Designing a minibinder for a putative acetyltransferase from Pseudomonadota

Target sequence: MTITRLNPAEPAAQILLAGLSMHLADLYGYQVDLARSTQAMQQPNVHFLGVRQDGELVGCGAVKLVEGAEAYGEIKAVFVAEAQRGRGHSRAIMQALEAHLRSVDIQLARLATGTRQPEAVALYVSLGYTPCAPFGGQQADDLTVFMQKPLGDA

Starting binder sequence: FSLKDLDPEELLEMMDELLDFDDDYTFEELLLLAKEKNPYNFEVILNIFIKIFIDYLERNGVDVSPEDIEKIERLFEKAVEKVLKERQ

Predicted starting complex, target first:
């Protein structure tokens, strides 16, 4: 398993991002504009990673660096192809994103997930994330879970 | 399936299956880890899993009353007590 920077626009990455979009549509009934999502992942303040197993791209994840009074990294777009789940890829992606945040002196990671993604919530709890208030102008609702984790020296 | 007959061990098994966790942790092990690493936030974390379970029941056609919610909350508390007692 290898984890490296990934161009969100390359065909294999587009397949993963489309898979995530379809998964979220199935769970929550809203659509994600893939072109807008891709452009968001290409912004200079976004670190987008791919995970490969035996040379095959099997998952991805991103972190957006958010400046302010308390700077944080917003983790986004963590997704693993269904056939490759149960092999620790999502944990490895999260650990790499957290390591990136530490390398740029950001001491706080944040994310939004949903109650209909129990496997994601369990992963984040296992990594030390705890619930927090909505951030970045996002609105609370019954299906959304906002979480954060203080990052220290690892 | 009957909400009235659900016991803590059955709840733990249902949660373990529902999470379908992409890692080596069972739900019991996740509860232990959360208590150890985040003791001050444990109750809030537990409430997220309660909310997940209630949403799951409602999506599967179970009508969950306010009385049922209180029962589910107590059932999760008993499950946590069981898990902590067995590991101590």
């Amino acid at each position: 398993m290898t984890i490296t920077r990934l161009n969100p626009a390359e065909p294999a990455a587009q397949i993963l991002l489309a898979g995530l979009s379809m998964h979220l549509a199935d769970l929550y009934g809203y659509q994600v504009d893939l072109a807008r999502s891709t452009q968001a992942m290409q912004q200079p303040n976004v670190h987008f990673l791919g995970v490969r197993q035996d040379g095959e791209l099997v998952g991805c994840g991103a972190v957006k660096l958010v400046e302010g009074a308390e700077a944080y990294g917003e983790i986004k777009a963590v997704f693993v192809a269904e056939a490759q789940r149960g092999r620790g890829h999502s944990r490895a992606i999260m650990q790499a994103l957290e390591a990136h945040l530490r390398s740029v002196d950001i001491q706080l990671a944040r994310l939004a997930t949903g109650t209909r993604q129990p496997e994601a919530v369990a992963l984040y709890v296992s990594l030390g994330y705890t619930p927090c208030a909505p951030f970045g102008g996002q609105q609370a609702d019954d299906l959304t879970v906002f979480m954060q984790k203080p990052l220290g020296d690892a | 399936f009957s909400l009235k007959d659900l016991d803590p061990e059955e709840l733990l098994e249902m949660m373990d299956e529902l999470l379908d966790f992409d890692d080596d942790y069972t739900f019991e092990e996740l509860l232990l880890l959360a208590k150890e690493k985040n003791p001050y936030n444990f109750e809030v974390i537990l409430n997220i899993f309660i909310k997940i379970f209630i949403d799951y029941l409602e999506r599967n056609g179970v009508d969950v009353s306010p009385e049922d919610i209180e029962k589910i909350e107590r059932l999760f508390e008993k499950a946590v007590e069981k898990v902590l007692k067995e590991r101590q």

Every structure and every effect on binding described here was predicted by computation, not measured.

1. The first design changed D to H at position 20, N to T at 41 and I to F at 52. On the target, D20 had grazed E119, N41 had touched T130, and I52 had rested against T115, P118 and V121. Together the substitutions were expected to reduce affinity, so the starting binder remained the incumbent. The binder shifted, and although H20 and T41 added contacts, F52 kept only the target's P118. The ring may have fitted poorly where isoleucine had sat.

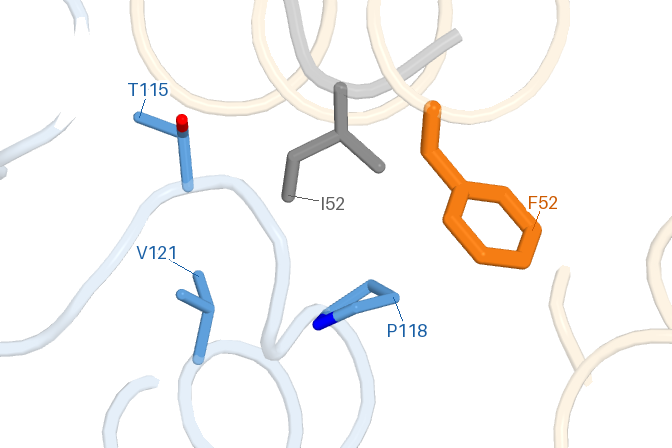
I to F at position 52 beside target T115, P118 and V121, with the old side chain gray, the new one orange and target residues blue. These views use one predicted model apiece and draw its polar contacts as dashes; the text counts only contacts that most of the models share.

2. This design changed F to T at position 21, D to G at 22 and R to K at 59. F21 had covered target A122 and L123, D22 had hydrogen-bonded to target G86, R87 and S90, and R59 had lain against the like-charged target R116. A reduction in affinity was expected. None of the new residues held a steady contact, and binder D55 lost its salt bridge to R116. Stripping the loop of both nonpolar and polar contacts probably contributed.

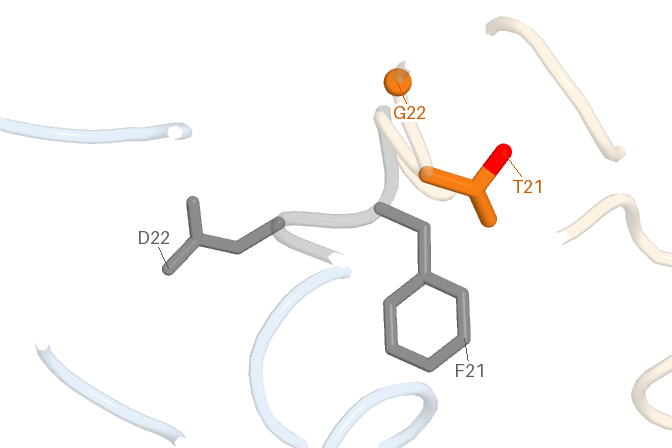
D to G at position 22 and F to T at 21, with the old binder laid onto the new pose and no target residue near enough to draw.

3. The substitutions were L to I at position 19, D to E at 23, L to A at 33 and K to Q at 51. Respectively, the old residues had met target P118 and A122, paired with R91, touched S126 and hydrogen-bonded to the D142 backbone. Affinity was expected to stay about the same, and the incumbent stood. E23 preserved the salt bridge, while A33 and Q51 lost contact. New hydrogen bonds, from I19 to target E119 and from binder K37 to target S126, may have compensated.

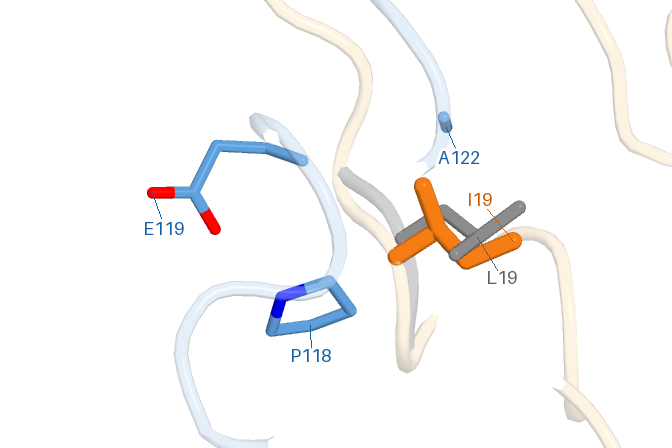
L to I at position 19, with target P118, E119 and A122.

4. Next came D to N at position 22, D to E at 23 and I to Y at 52. The aspartates had engaged target G86, R87, S90 and R91, and I52 the patch around target P118. The combination was expected to reduce affinity greatly. The binder could not be placed reliably, leaving no contacts to interpret, though E23 had been tolerated in design 3.

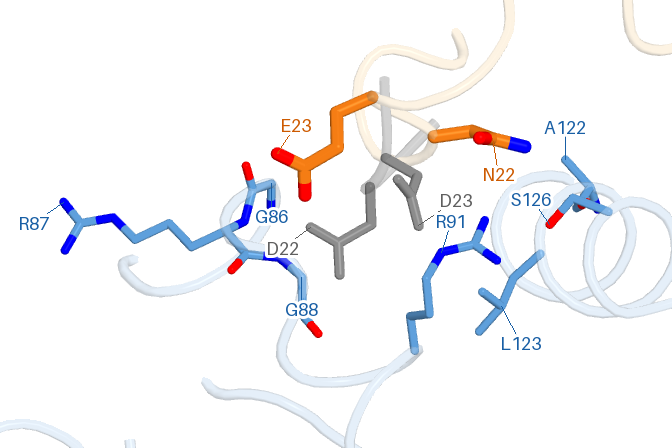
D to N at position 22 and D to E at 23, with target G86, R87, S126 and R91 among the residues drawn.

5. This design changed L to I at position 33, N to H at 41 and F to M at 49. L33 had touched target S126, N41 target T130, and F49 target V121, A122 and V125. These substitutions were expected to reduce affinity. I33 and H41 kept the same partners, but M49 only brushed the valines, suggesting that a slender chain covered this hydrophobic helix face less well than a ring.

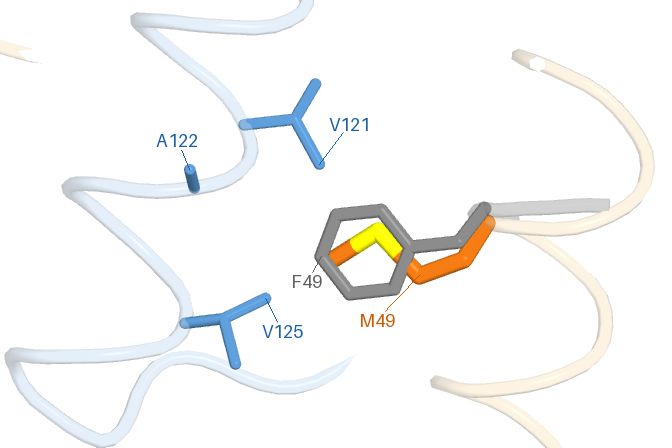
F to M at position 49, with target V121, A122 and V125.

6. The substitutions were F to W at position 21, Y to E at 25, L to F at 30 and D to G at 55. F21, Y25 and L30 had lined the target helix from A122 to S126, and D55 had paired with target R116. The expected result was a large reduction in affinity, and no dependable complex emerged. Crowding by larger rings or loss of the salt bridge could have contributed, but the effects could not be separated.

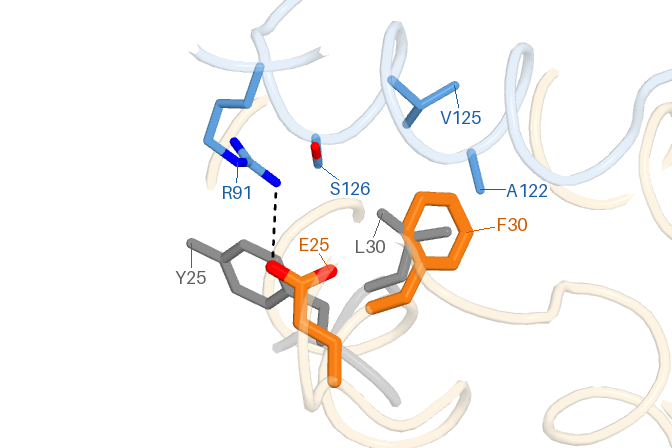
L to F at position 30 and Y to E at 25, with target R91, A122, V125 and S126.

7. A single substitution, N to E at position 41, replaced a residue in the binder's third helix that had touched target T130. It was expected to enhance affinity greatly, and this design became the incumbent. E41 simply touched T130 too, so the contacts did not explain the gain. Glutamate generally favors a helix more than asparagine does, and may have steadied this one.

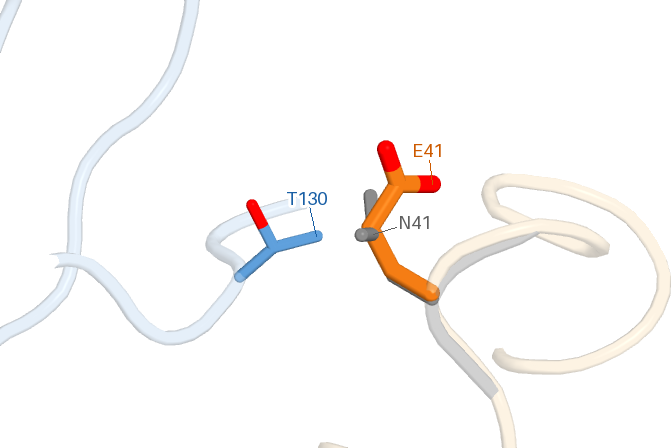
N to E at position 41, with target T130.

8. This design changed D to E at position 22, I to V at 48 and R to N at 87. In the incumbent, D22 had only skimmed the target around R85 and G86, I48 had lain against target P131 and V145, and binder R87 had made no lasting contact. The set was expected to enhance affinity and was carried forward. E22 reached target R85, V48 kept both partners, N87 stayed clear, and binder N38 gained a hydrogen bond to the target's G128 backbone. Glutamate's longer reach may have helped, though it was not tested alone.

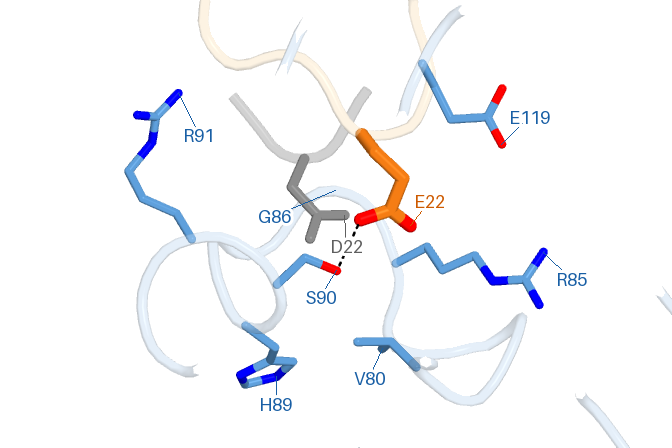
D to E at position 22, with target residues including R85, G86, S90 and R91.

9. Next were L to V at position 19, L to Q at 30 and N to D at 38. On the target, L19 had touched P118 and A122, L30 had spanned A122, V125 and S126, and N38 had met G128 and T130. The design was expected to reduce affinity. V19 kept its partners, but D38 lost the bond to G128, and Q30 retained only A122, hydrogen-bonding to its backbone. That bond was perhaps a poor exchange for leucine's broader packing.

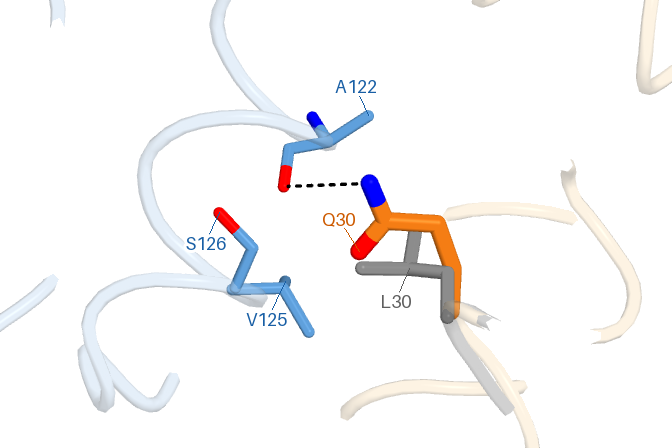
L to Q at position 30, with target A122, V125 and S126.

10. The substitutions were D to G at position 20, D to A at 23, D to G at 24 and V to A at 44. D20 had lacked a steady partner, D23 had touched target A122, D24 had formed a salt bridge with target R91, and V44 had met target P131. Enhanced affinity was expected, making this the incumbent. The salt bridge disappeared, but A23 nestled against target A122 and L123 and hydrogen-bonded through its backbone to R91. Binder E22 gained target S90, and A44 kept P131. Smaller, uncharged residues may have let the loop settle closer.

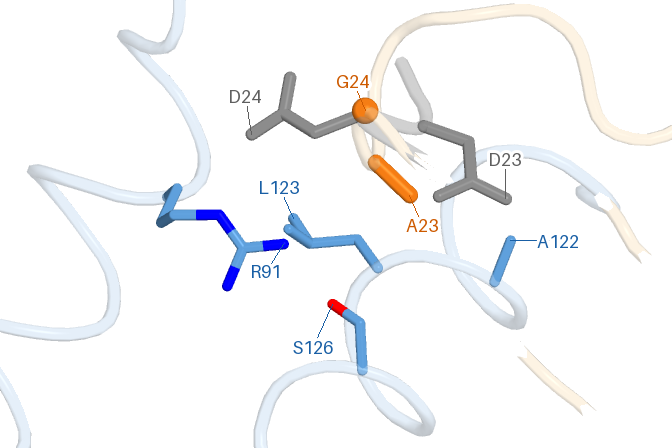
D to A at position 23 and D to G at 24, with target R91, A122, L123 and S126.

11. This design changed F to Y at position 21, E to H at 22, V to Y at 48 and R to W at 59. On the target, F21 had touched G86, E22 had hydrogen-bonded to G86 and S90, V48 had met P131 and V145, and R59 had adjoined R116. The changes were expected to reduce affinity sharply. Y48 reached further, to target F146 and M147, and W59 stayed against R116, but Y21 disengaged and H22 lost S90. The loop's losses may have outweighed the added contacts.

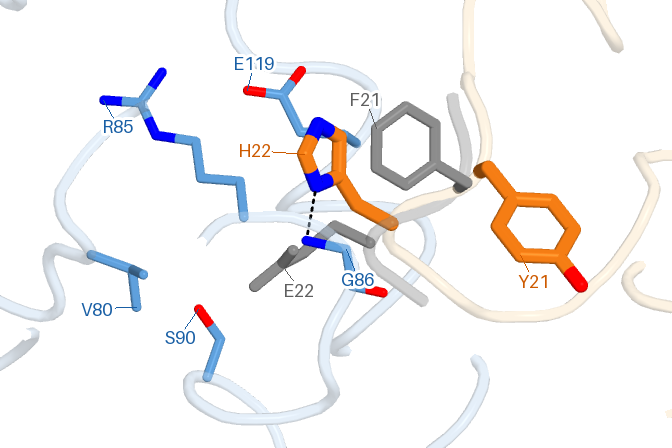
E to H at position 22 and F to Y at 21, with target V80, R85, G86, S90 and E119.

12. The only substitution was I to Y at position 52, where isoleucine had sat against target T115, P118 and V121. By itself it was expected to reduce affinity greatly. Y52 kept those partners, added target V145 and hydrogen-bonded to the target's G114 backbone. However, binder F49 lost V121, I45 lost P131 and D55 lost its salt bridge to R116. The bulky ring probably unseated its helical neighbors, which might also explain design 4.

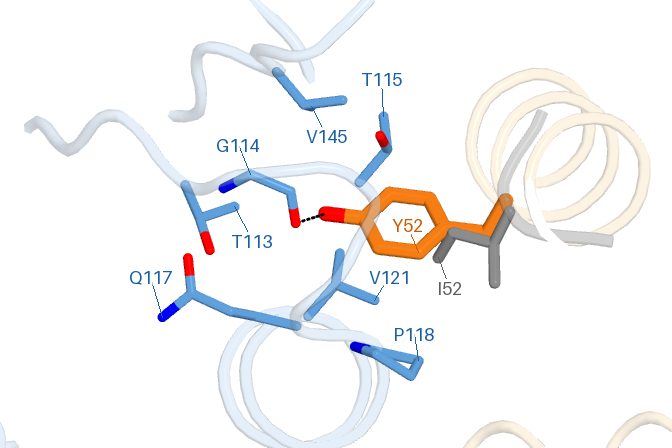
I to Y at position 52, with target residues including G114, T115, P118, V121 and V145.

13. Next came G to P at position 20, N to L at 38 and I to V at 52. G20 had grazed target E119, N38 had touched target T130, and I52 had occupied the patch around target P118. A large reduction in affinity was expected. The binder moved, bringing L38 against target I15, L16 and A81 and leaving V52 without a partner. A stiffened loop, a newly hydrophobic side chain or an underfilled patch could each have prompted the move.

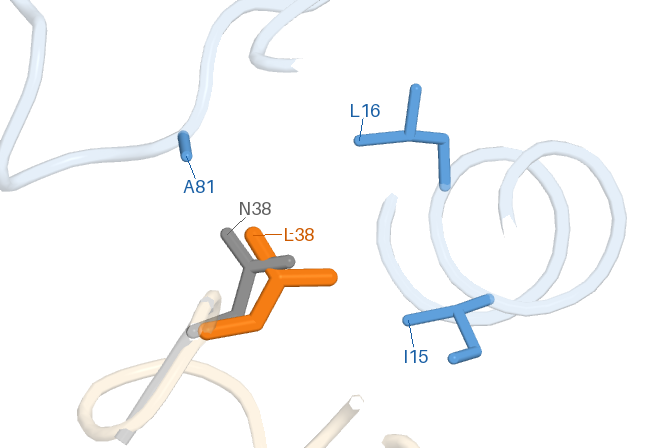
N to L at position 38, with the old binder laid onto the new pose and target I15, L16 and A81 drawn.

14. The substitutions were L to H at position 33, K to F at 37, I to Y at 45 and D to W at 55. L33 and K37 had engaged target S126, I45 had lain against target V125 and P131, and D55 had paired with target R116. This set was expected to reduce affinity. H33 hydrogen-bonded to S126, and Y45 to target Y129 and T130, but the salt bridge was gone and binder F49 lost target V121 and V125. The larger residues seemed to gain contacts at the expense of existing packing.

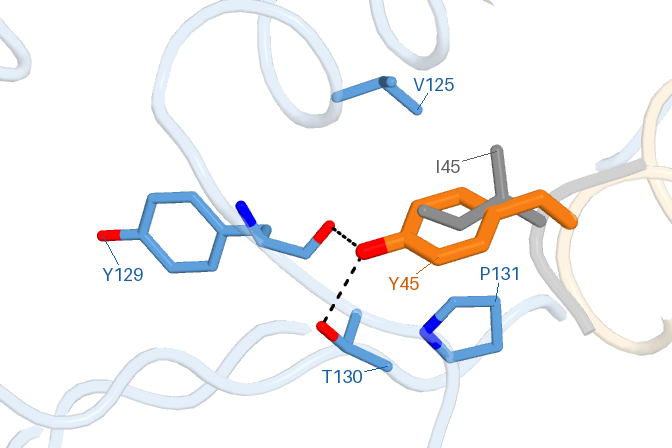
I to Y at position 45, with target V125, Y129, T130 and P131.

15. This design changed L to F at position 33, I to F at 45 and I to K at 52. These aliphatic residues had touched target S126, the V125 and P131 pair, and the P118 patch, respectively. Affinity was expected to be greatly reduced, and the binder's position was too uncertain to interpret. Placing a charge against a largely nonpolar patch was one plausible cause, and added bulk another.

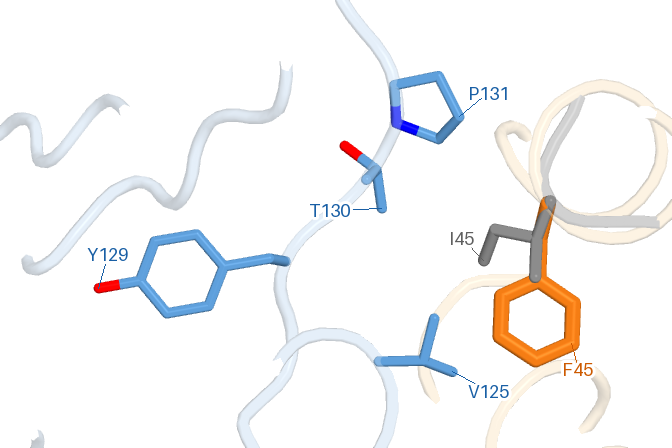
I to F at position 45, with the variant laid onto the earlier design's pose beside target V125, Y129, T130 and P131.

16. Next were L to G at position 18, A to K at 23 and L to V at 30. On the target, L18 had brushed P118 and E119, A23 had engaged R91, A122 and L123, and L30 had touched A122 and S126. The design was expected to reduce affinity substantially. G18 made no steady contact, V30 traded S126 for V125, and K23 only skimmed target G86 and E119. Binder E22 also lost its hydrogen bonds. Lysine was probably ill suited to alanine's site beside the positive R91.

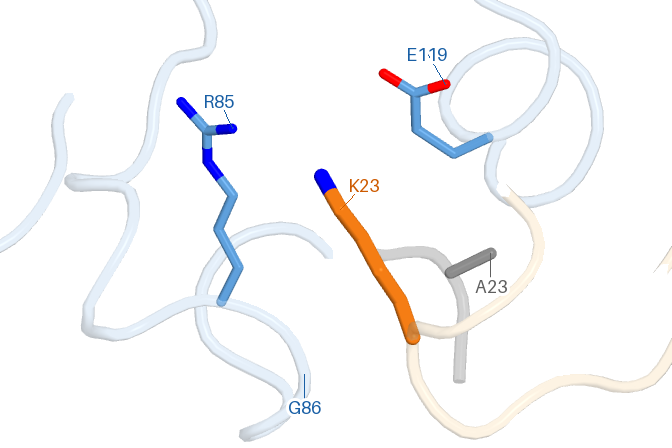
A to K at position 23, with the old binder laid onto the new pose and target R85, G86 and E119 drawn.

17. This design changed L to K at position 18, E to N at 22, A to Q at 23 and R to E at 59. L18 had lightly touched target P118 and E119, E22 and A23 had held the loop near target S90 and R91, and R59 had faced target R116. A steep reduction in affinity was expected. E59 turned the like-charge contact into a salt bridge, but K18 and N22 had no partners, Q23 met only target E119, and binder L19 lost its packing. The favorable charge pair apparently could not offset a displaced loop.

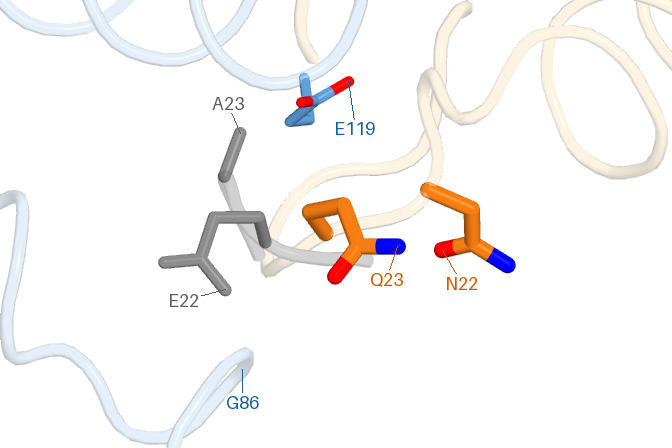
E to N at position 22 and A to Q at 23, with the old binder laid onto the new pose and target G86 and E119 drawn.

Design 10 was the best overall, and was expected to enhance affinity greatly over the starting binder. It carried the substitutions of designs 7, 8 and 10, and its interface was predicted with confidence.

Final binder sequence: FSLKDLDPEELLEMMDELLGFEAGYTFEELLLLAKEKNPYEFEAILNVFIKIFIDYLERNGVDVSPEDIEKIERLFEKAVEKVLKENQ

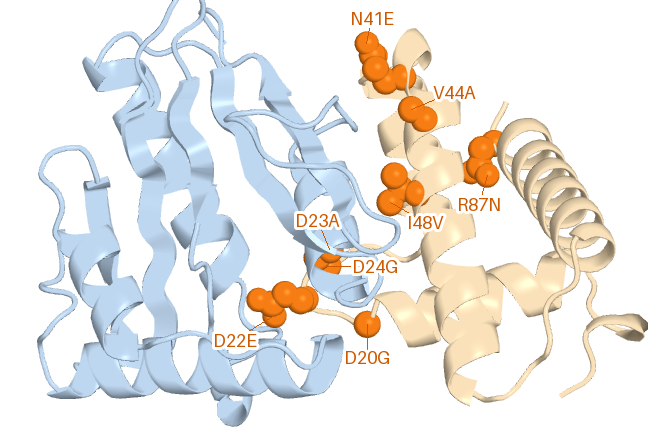
The whole final complex, with the target pale blue, the binder pale orange and side chains that differ from the start as orange spheres.

The predictions favored hydrophobic coverage of the target helix from P118 to S126 by binder L19, L30, I45, F49 and I52, with modest nonpolar side chains at binder positions 44 and 48 against target P131. They favored glutamate at 41 beside target T130, the only gain traced to a single substitution, and retained D55 opposite target R116. In the binder loop, they favored glutamate at 22 reaching target G86 and S90, alanine at 23 against target A122 and L123, and glycines at 20 and 24, although each arrived with other changes.

The clearest thing to avoid was tyrosine at binder position 52, and no design that replaced this isoleucine fared well. The predictions also disfavored, less conclusively, aromatic rings at 45 and 48, replacement of L30 or F49, and long side chains in place of A23. Extra hydrogen bonds or salt bridges did not rescue designs that disturbed the surrounding fit.